Designing a nanobody against an N-acetyltransferase domain

An aspartate flanked by two valines puts a negative charge in the middle of a largely hydrophobic strand. That strand and its neighboring loops form the main part of the site explored here, on an N-acetyltransferase domain-containing protein. The binder is a nanobody. All structures and all effects on binding come from a model's predictions and its rating of the interface, and none is measured.

The target sequence: MQKQRAAAGNSNRNPSRVATVQRGSGPGSVVLRRFDPSLDSYEQLTAMLHRAFAKLGMMGLNCLCVGQTSSATRKRARSGDCFVAVCGGEVVGTMTLYARDAESLCEHYRVENVATLRQFGVEPAWQSRGIGKSLIAFAEHWAATRGYAQLALDTPYPATHLLDFYRSQGFRMVDVMRFPDRDYDSAILSKPPVAARTLASWSRRLELPCPTFPRAA

The starting nanobody: EVQLQASGGGLVQAGGSLRLSCAASGSIISLLRMAWYRQSPGKERELVAKSLGDYKFYADSVKGRFTISNDAAKNTVDLQMNSLKPEDTAVYYCNALARPKGLPPNQGQDVWGQGTQVTVSS

A model of the two together, with the target as the first chain:
């Protein structure tokens, strides 16, 4: 399982402007980059999120991403820093990163040095191939380089498969609470983020063969 | 229907100790998270301590002086308050996320007790 990562090894040689997250994007590789409205579609992102969250919906959990509109996806993505994982022109994963949420009902999210990860999903056919782990690793780098002491997220408390996954990534549960209009309790998970040299070569570690699915645009 | 009853408040000299207790009653399957909050005059209510399984949290202002503990057999959570300061004067509230009998396993009930006054004189 050399490249397998639940859900979703450097040199910092010649990074373009140091800030670029895209390099080595050839056919058959997965590249992580910012969402770009000239390349990407909020409608397609929403459809992927609906598929990624469908299992939670079948468990009876009314997570926003189970059925949210593309307008809601856009609003949420634009209020943070939205990233996508792309293979062959197709978005196969996404996440949105946020600074402090001073207005949250979640006490942990109101802490000044806590960043959050939301709208996090991986296309079901691409799950268990390391994309989710790679998105989290990038989120940790993003948070650590910005001086956050914690990277946090929430997930349904009954979704034990997700709790197990996040625990395997070093998150621990710091609260359980119920957000408005949810029919489930949420686990609040948090970890100290790591800025690692491995993210300077991150795109090369995500160059997975694209499957021959009939999803080519 | 879950209810919380807080007790143990009172008047104490600075440097002294008090133990607050919060008992949950009603048809309860489990308590998922228990907490103590306090509210001083003119201030917003603040989290003092929280217990969630093995995880415990303390506000910086009380670390090393306060200890939260719970007794699952009695459905109680206590707050041992040592080395009390006049700044600790507040109404203390217990709070819990409880799972009462008859609710789906994925839903808890957020319950608040009545406050108990703690006054620390100099």
């Amino acid at each position: 399982m050399q490249k397998q990562r639940a859900a979703a090894g450097n040199s910092n040689r010649n990074p373009s402007r140091v800030a670029t997250v895209q390099r080595g994007s050839g056919p058959g590789s997965v590249v992580l980059r910012r969402f770009d409205p000239s390349l990407d579609s909020y409608e397609q992102l929403t459809a992927m999120l609906h598929r990624a969250f469908a299992k939670l919906g079948m468990m009876g959990l009314n997570c926003l991403c189970v059925g949210q509109t593309s307008s809601a996806t856009r609003k949420r993505a634009r209020s943070g820093d939205c990233f996508v994982a792309v293979c062959g022109g197709e978005v196969v994963g996404t996440m949105t990163l946020y600074a402090r949420d001073a207005e949250s009902l979640c006490e942990h999210y109101r802490v000044e040095n806590v960043a959050t990860l939301r709208q996090f999903g991986v296309e079901p056919a691409w799950q268990s191939r390391g994309i989710g782990k790679s998105l989290i690793a990038f989120a940790e780098h993003w948070a650590a380089t910005r001086g956050y002491a914690q990277l946090a997220l929430d997930t349904p408390y009954p979704a034990t498969h997700l709790l197990d996954f996040y625990r395997s990534q070093g998150f621990r549960m710091v609260d359980v609470m119920r957000f408005p209009d949810r029919d489930y309790d949420s686990a609040i998970l948090s970890k100290p983020p790591v800025a690692a040299r491995t993210l300077a070569s991150w795109s090369r570690r995500l160059e997975l063969p694209c499957p021959t699915f009939p999803r080519a645009a | 229907e879950v209810q919380l009853q807080a007790s143990g408040g009172g008047l104490v000299q600075a440097g002294g100790s008090l133990r607050l207790s919060c008992a949950a009653s009603g048809s309860i399957i489990s308590l998922l998270r228990m907490a103590w909050y306090r509210q001083s005059p003119g201030k917003e209510r603040e989290l003092v301590a929280k217990s969630l399984g093995d995880y415990k949290f303390y506000a910086d202002s009380v670390k090393g002086r306060f200890t939260i503990s719970n007794d699952a057999a009695k459905n109680t959570v206590d707050l041992q308050m040592n080395s009390l300061k006049p700044e600790d004067t507040a109404v203390y509230y217990c709070n819990a996320l409880a799972r009462p009998k008859g609710l789906p396993p994925n839903q808890g009930q957020d319950v608040w007790g009545q406050g108990t006054q703690v006054t620390v004189s100099s």

Numbering runs sequentially along each chain, without an antibody scheme. The aspartate is target D175, and it begins in salt bridges with the binder's R33 (CDR1) and K50 (CDR2). Binder L52, Y55 and L97 lie along the same strand, from target R172 to V176. The CDR3 stretch from N106 to G108 meets a target loop containing D183 and D185, while framework Y37 hydrogen-bonds to target E107. Each variant is made from the running best, initially this starting design, and every replacement is in the binder.

Variant 1. With Y55W/L97S/G108A, computed binding goes down. Beforehand, Y55 in CDR2 rests against target R172 and V174, while in CDR3, L97 touches V176 and the G108 backbone hydrogen-bonds to D185. The model cannot place the variant reliably, so its contacts are unknown. Serine may leave V176 poorly covered, but the three replacements cannot be separated.

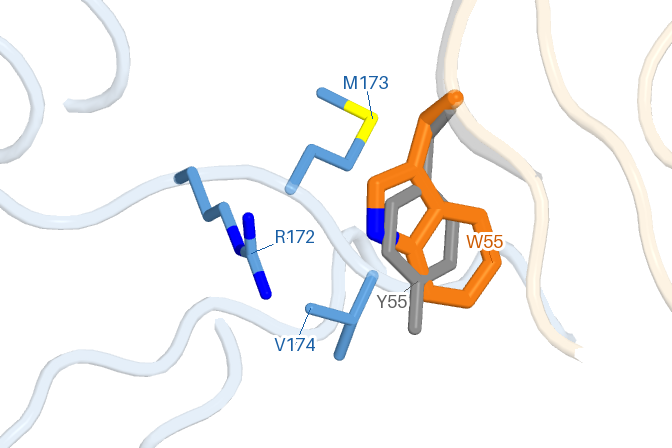
Y55W overlaid on the earlier pose near target R172, M173 and V174, with the old side chain gray, the new one orange and the target blue. Throughout, dashed lines are the polar contacts of just the one model drawn; the description keeps to bonds found in a majority of the models.

Variant 2. R33Y/K50Y/Y55F is far less likely to bind, by the model. It removes both positive charges that pair with target D175, along with the hydroxyl of binder Y55, and no dependable complex emerges. Tyrosine can donate a hydrogen bond but cannot replace a salt bridge, so lost charge pairing is a plausible cause.

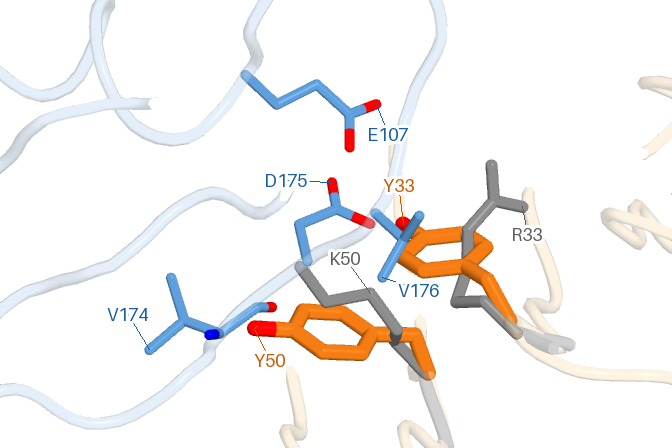
K50Y and R33Y overlaid on the earlier pose, with target E107, V174, D175 and V176.

Variant 3. L52H is predicted to diminish binding sharply. The CDR2 leucine lies across the target strand from M173 to V176, and with histidine there the binder's placement becomes uncertain. A polar ring is probably a poor partner for this mostly greasy surface.

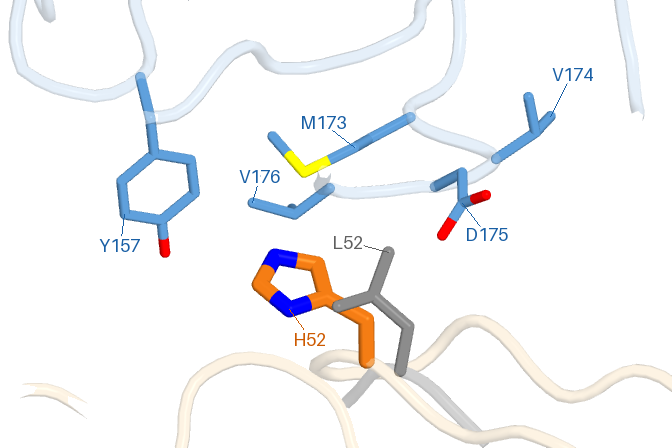
L52H beside target Y157 and M173 through V176.

Variant 4. L52Y is far inferior by the score. Again the leucine's fit along the strand gives way to an unreliable pose. Since two rings of different size and polarity both fare badly, the position may need leucine's shape as well as its hydrophobicity. The starting design remains the running best.

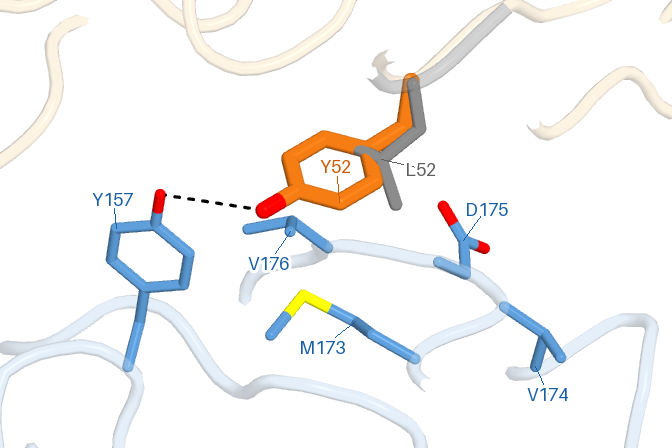
L52Y beside target Y157 and M173 through V176.

Variant 5. L32P raises predicted affinity and becomes the running best. In CDR1, leucine only grazes target Y157 and D185, whereas proline settles against Y157. Binder R99 also reaches Y157 and binder Q107 meets R178, though Y37 loses its hydrogen bond to target E107. Proline often sits well on aromatic rings, and it may also steady the loop.

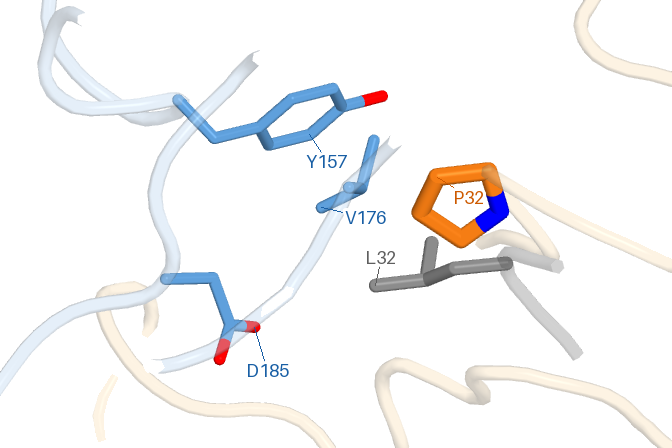
L32P with target Y157, V176 and D185.

Variant 6. For P32I/D54Q/Y55F, computed binding goes down steeply. I32 keeps target Y157 and adds V176, and position 54 in CDR2 has no lasting contact either way. F55 holds target V174 but lets go of R172. Elsewhere, binder R99 leaves Y157 and N106 gains a hydrogen bond to the D183 backbone. These mixed shifts do not explain so large a drop.

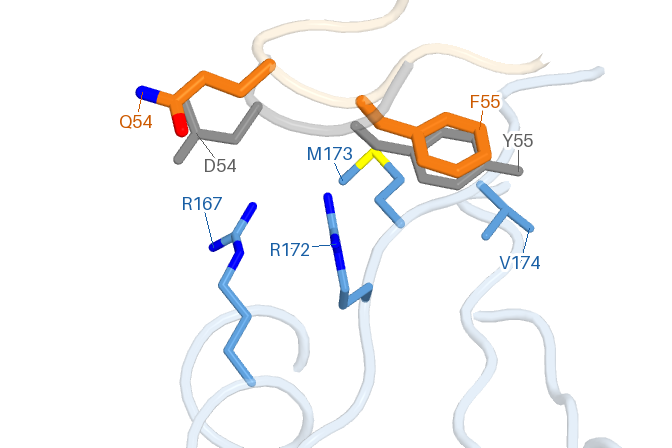
Y55F and D54Q with target R167, R172, M173 and V174.

Variant 7. R33G makes the design much less likely to bind, by the model. In the running best, this arginine forms a salt bridge with target D175 and hydrogen-bonds to the V176 backbone. Glycine has no side chain to offer, and the variant finds no trustworthy placement. This single replacement shows that the prediction depends on R33, probably through those bonds, although glycine could also loosen CDR1.

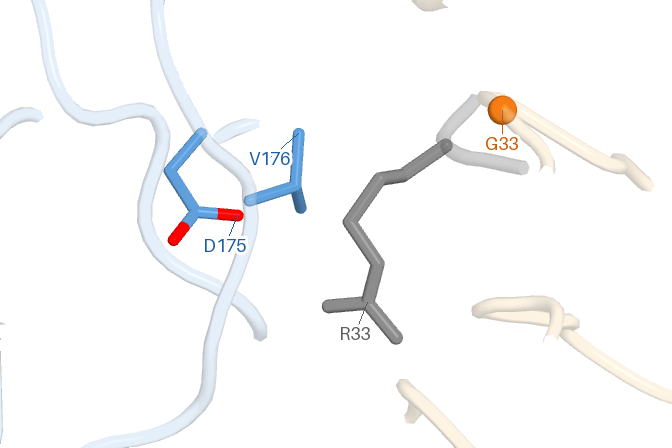
R33G overlaid on the earlier pose, with target D175 and V176.

Variant 8. Predicted affinity is far lower with L52I/L97M/R99Q. The original residues touch the target at M173 through D175, at V176 and at Y157, respectively, and the new arrangement is too uncertain to read. Isoleucine branches closer to the backbone than leucine, which would fit a shape requirement at 52, but either CDR3 replacement could be responsible too.

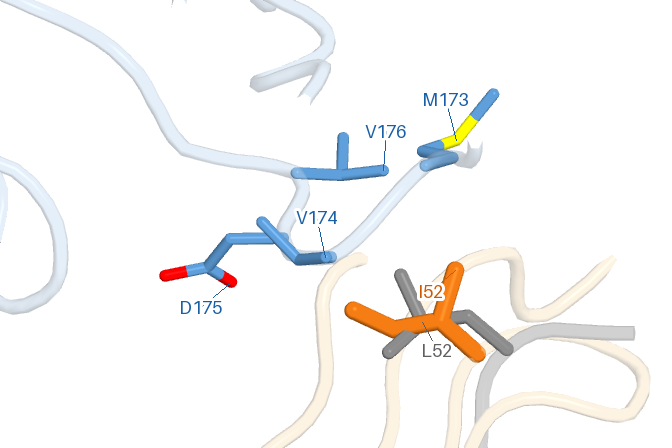
L52I against target M173 through V176.

Variant 9. L97F is predicted to boost binding greatly and is carried forward. Leucine reaches only target V176, while phenylalanine spans V176, M177, R178 and D185. The broad ring appears to fill space between the strand and the adjacent loop. Binder Y37 also regains its hold on target E107, and P32 shifts from Y157 to V176. In exchange, binder L52 and N106 lose touch with target V174 and L61, respectively.

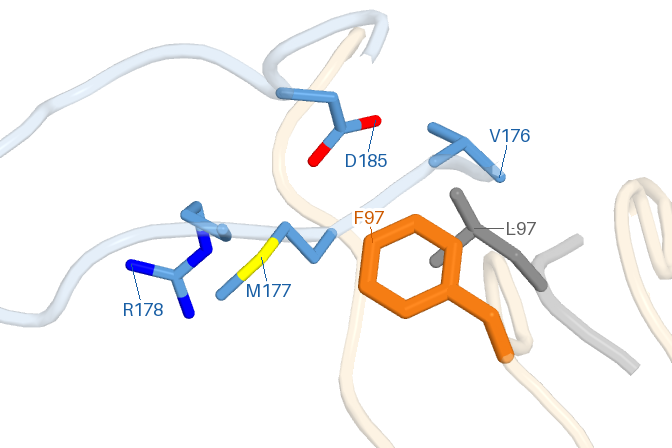
L97F with target V176, M177, R178 and D185.

Variant 10. P32L/Y55L/F97D is much inferior by the score. It replaces the proline on target V176, the tyrosine on R172 and V174, and the newly added phenylalanine, leaving the model without a convincing complex. Aspartate at 97 would put a negative charge beside hydrophobic V176 and acidic D185. That is a likely penalty, though it is not tested alone.

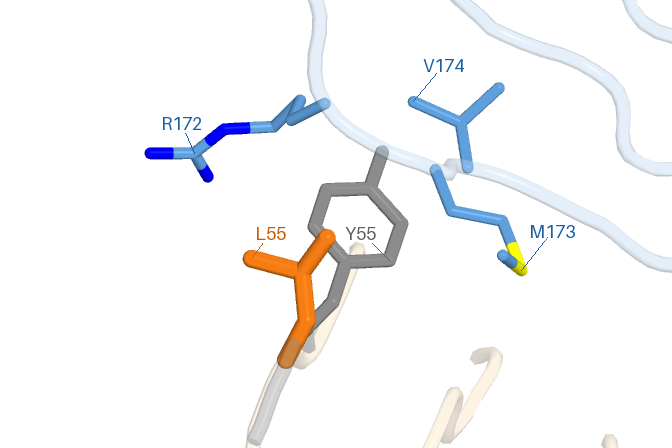
Y55L overlaid on the earlier pose, with target R172, M173 and V174.

Variant 11. G108S leaves computed binding about the same. The CDR3 serine keeps the backbone hydrogen bonds to target R178 and D185 and adds one from its side chain to D185. Meanwhile binder R99 loses its salt bridge with D185 and its contact with Y157, so gain and loss may cancel. The running best is unchanged.

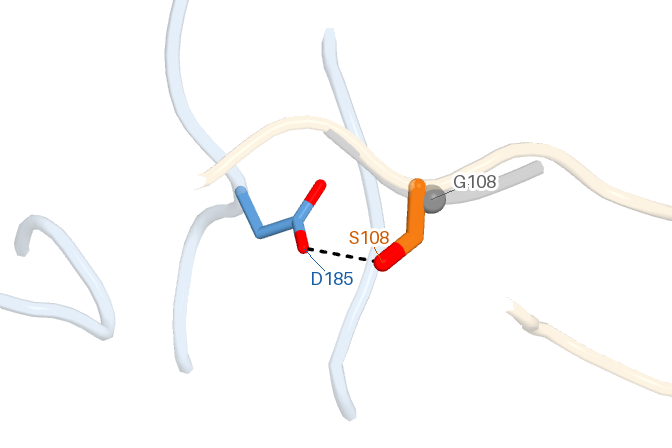
G108S next to target D185.

Variant 12. With L31I/K50R/G108S, computed binding goes up, and all three replacements join the running best. Like lysine, R50 bonds to target D175 and the V174 backbone, but it also lies against D175 and forms a salt bridge with E107. Arginine's longer reach and wider charged tip suit a spot between two acids. S108 makes the same trade with R99 as before, and position 31 in CDR1 has no consistent target contact. K50R is therefore the likeliest contributor, although no variant isolates it.

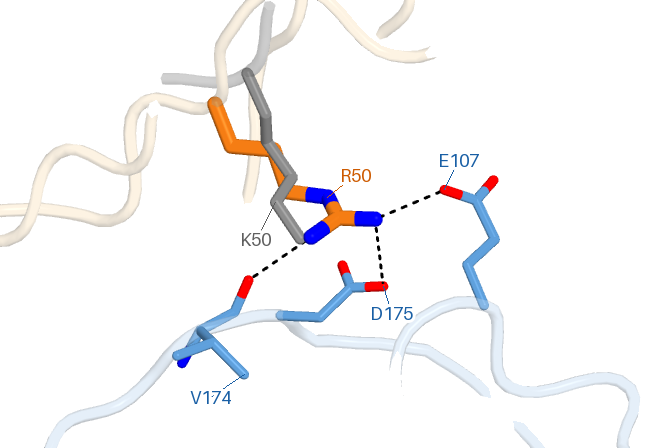
K50R with target E107, V174 and D175.

Variant 13. R33E/R50N/Q107D has far lower predicted affinity. Both arginines facing target D175 are gone, as is the CDR3 glutamine that leans on R178 and D183 and bonds to the D183 backbone. No reliable pose is found. Repulsion is a reasonable inference, because E33 would face D175 and the binder's new D107 would sit by D183.

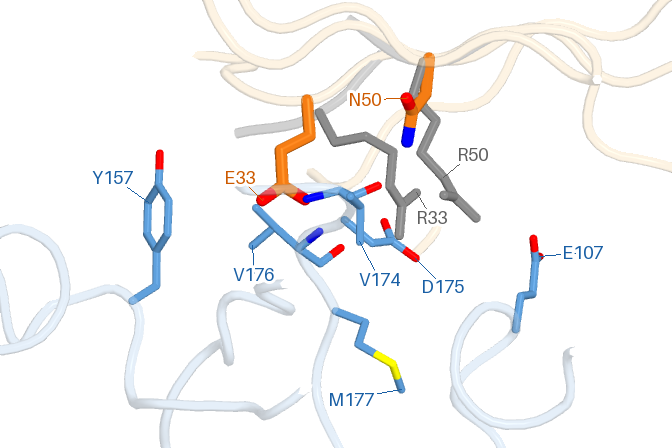
R50N and R33E overlaid on the earlier pose, with target E107, Y157 and V174 through M177.

Variant 14. Y55F/F97V/P105M is predicted to diminish binding severely. V97 merely brushes target V176 and D185, F55 keeps R172 but loses M173, and position 105 in CDR3 hardly reaches D183 before or after. Binder R33 and K56 also lose hydrogen bonds to target V176 and R172, respectively. Shrinking residue 97 gives up the most packing and may account for much of the decline.

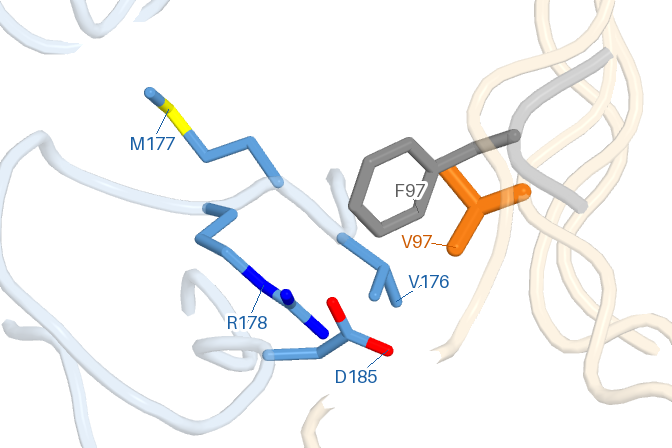
F97V with target V176, M177, R178 and D185.

Variant 15. Y55L is about as likely to bind as the running best, by the model, and is not kept. Tyrosine rests on target R172 and M173, whereas leucine only skims M173, and the backbone of binder K56 loses its bond to R172. This end of the interface seems to contribute little, at least in this design.

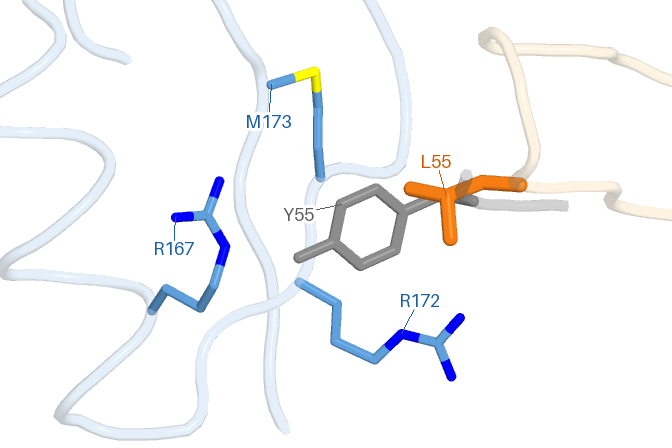
Y55L with target R167, R172 and M173.

Variant 16. P32M/Y55D/F97V is inferior by the score. M32 touches target D185 as well as Y157 and V176, but D55 scarcely meets R172 and M173, and V97 retains only V176. Binder S108 also loses its backbone bond to R178. The drop is smaller than in variant 14, perhaps because methionine covers some of the surface that phenylalanine vacates.

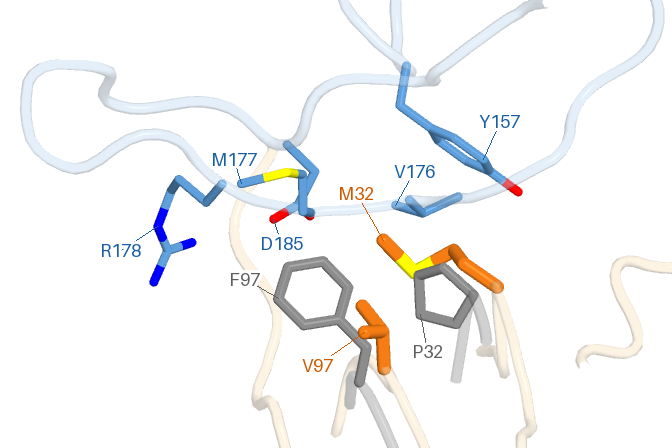
P32M and F97V with target Y157, V176, M177, R178 and D185.

The overall best is variant 12, which carries L31I/L32P/K50R/L97F/G108S relative to the start. Its predicted binding is far stronger than the starting design's, and the model is confident in its interface.

The final sequence: EVQLQASGGGLVQAGGSLRLSCAASGSIISIPRMAWYRQSPGKERELVARSLGDYKFYADSVKGRFTISNDAAKNTVDLQMNSLKPEDTAVYYCNAFARPKGLPPNQSQDVWGQGTQVTVSS

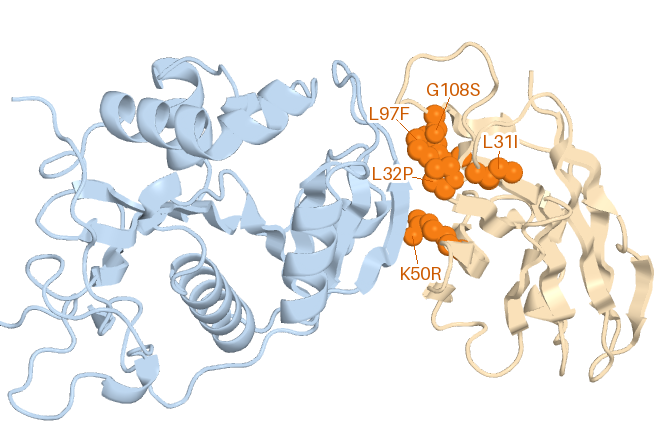
The whole final complex, with the target pale blue, the binder pale orange and the side chains that differ from the start as orange spheres.

The predictions favor a binder that meets target D175 with positive charge and covers the strand around it with well-fitted hydrophobic side chains. That means arginine at binder position 33 and a basic residue at 50, where arginine can also reach target E107. It means leucine at 52, and phenylalanine at 97 to span the surface from target V176 to D185. Proline helps at 32, and binder residues 106 to 108 hold the target's acidic loop largely through backbone hydrogen bonds. There is some freedom at 55, which accepts leucine, and at 108, which accepts glycine or serine.

The clearest things to avoid are histidine or tyrosine at 52 and the loss of the R33 side chain. On the less direct evidence of combined replacements, the predictions also disfavor a neutral residue at 50, a small or polar one at 97, and acidic side chains facing the target's aspartates.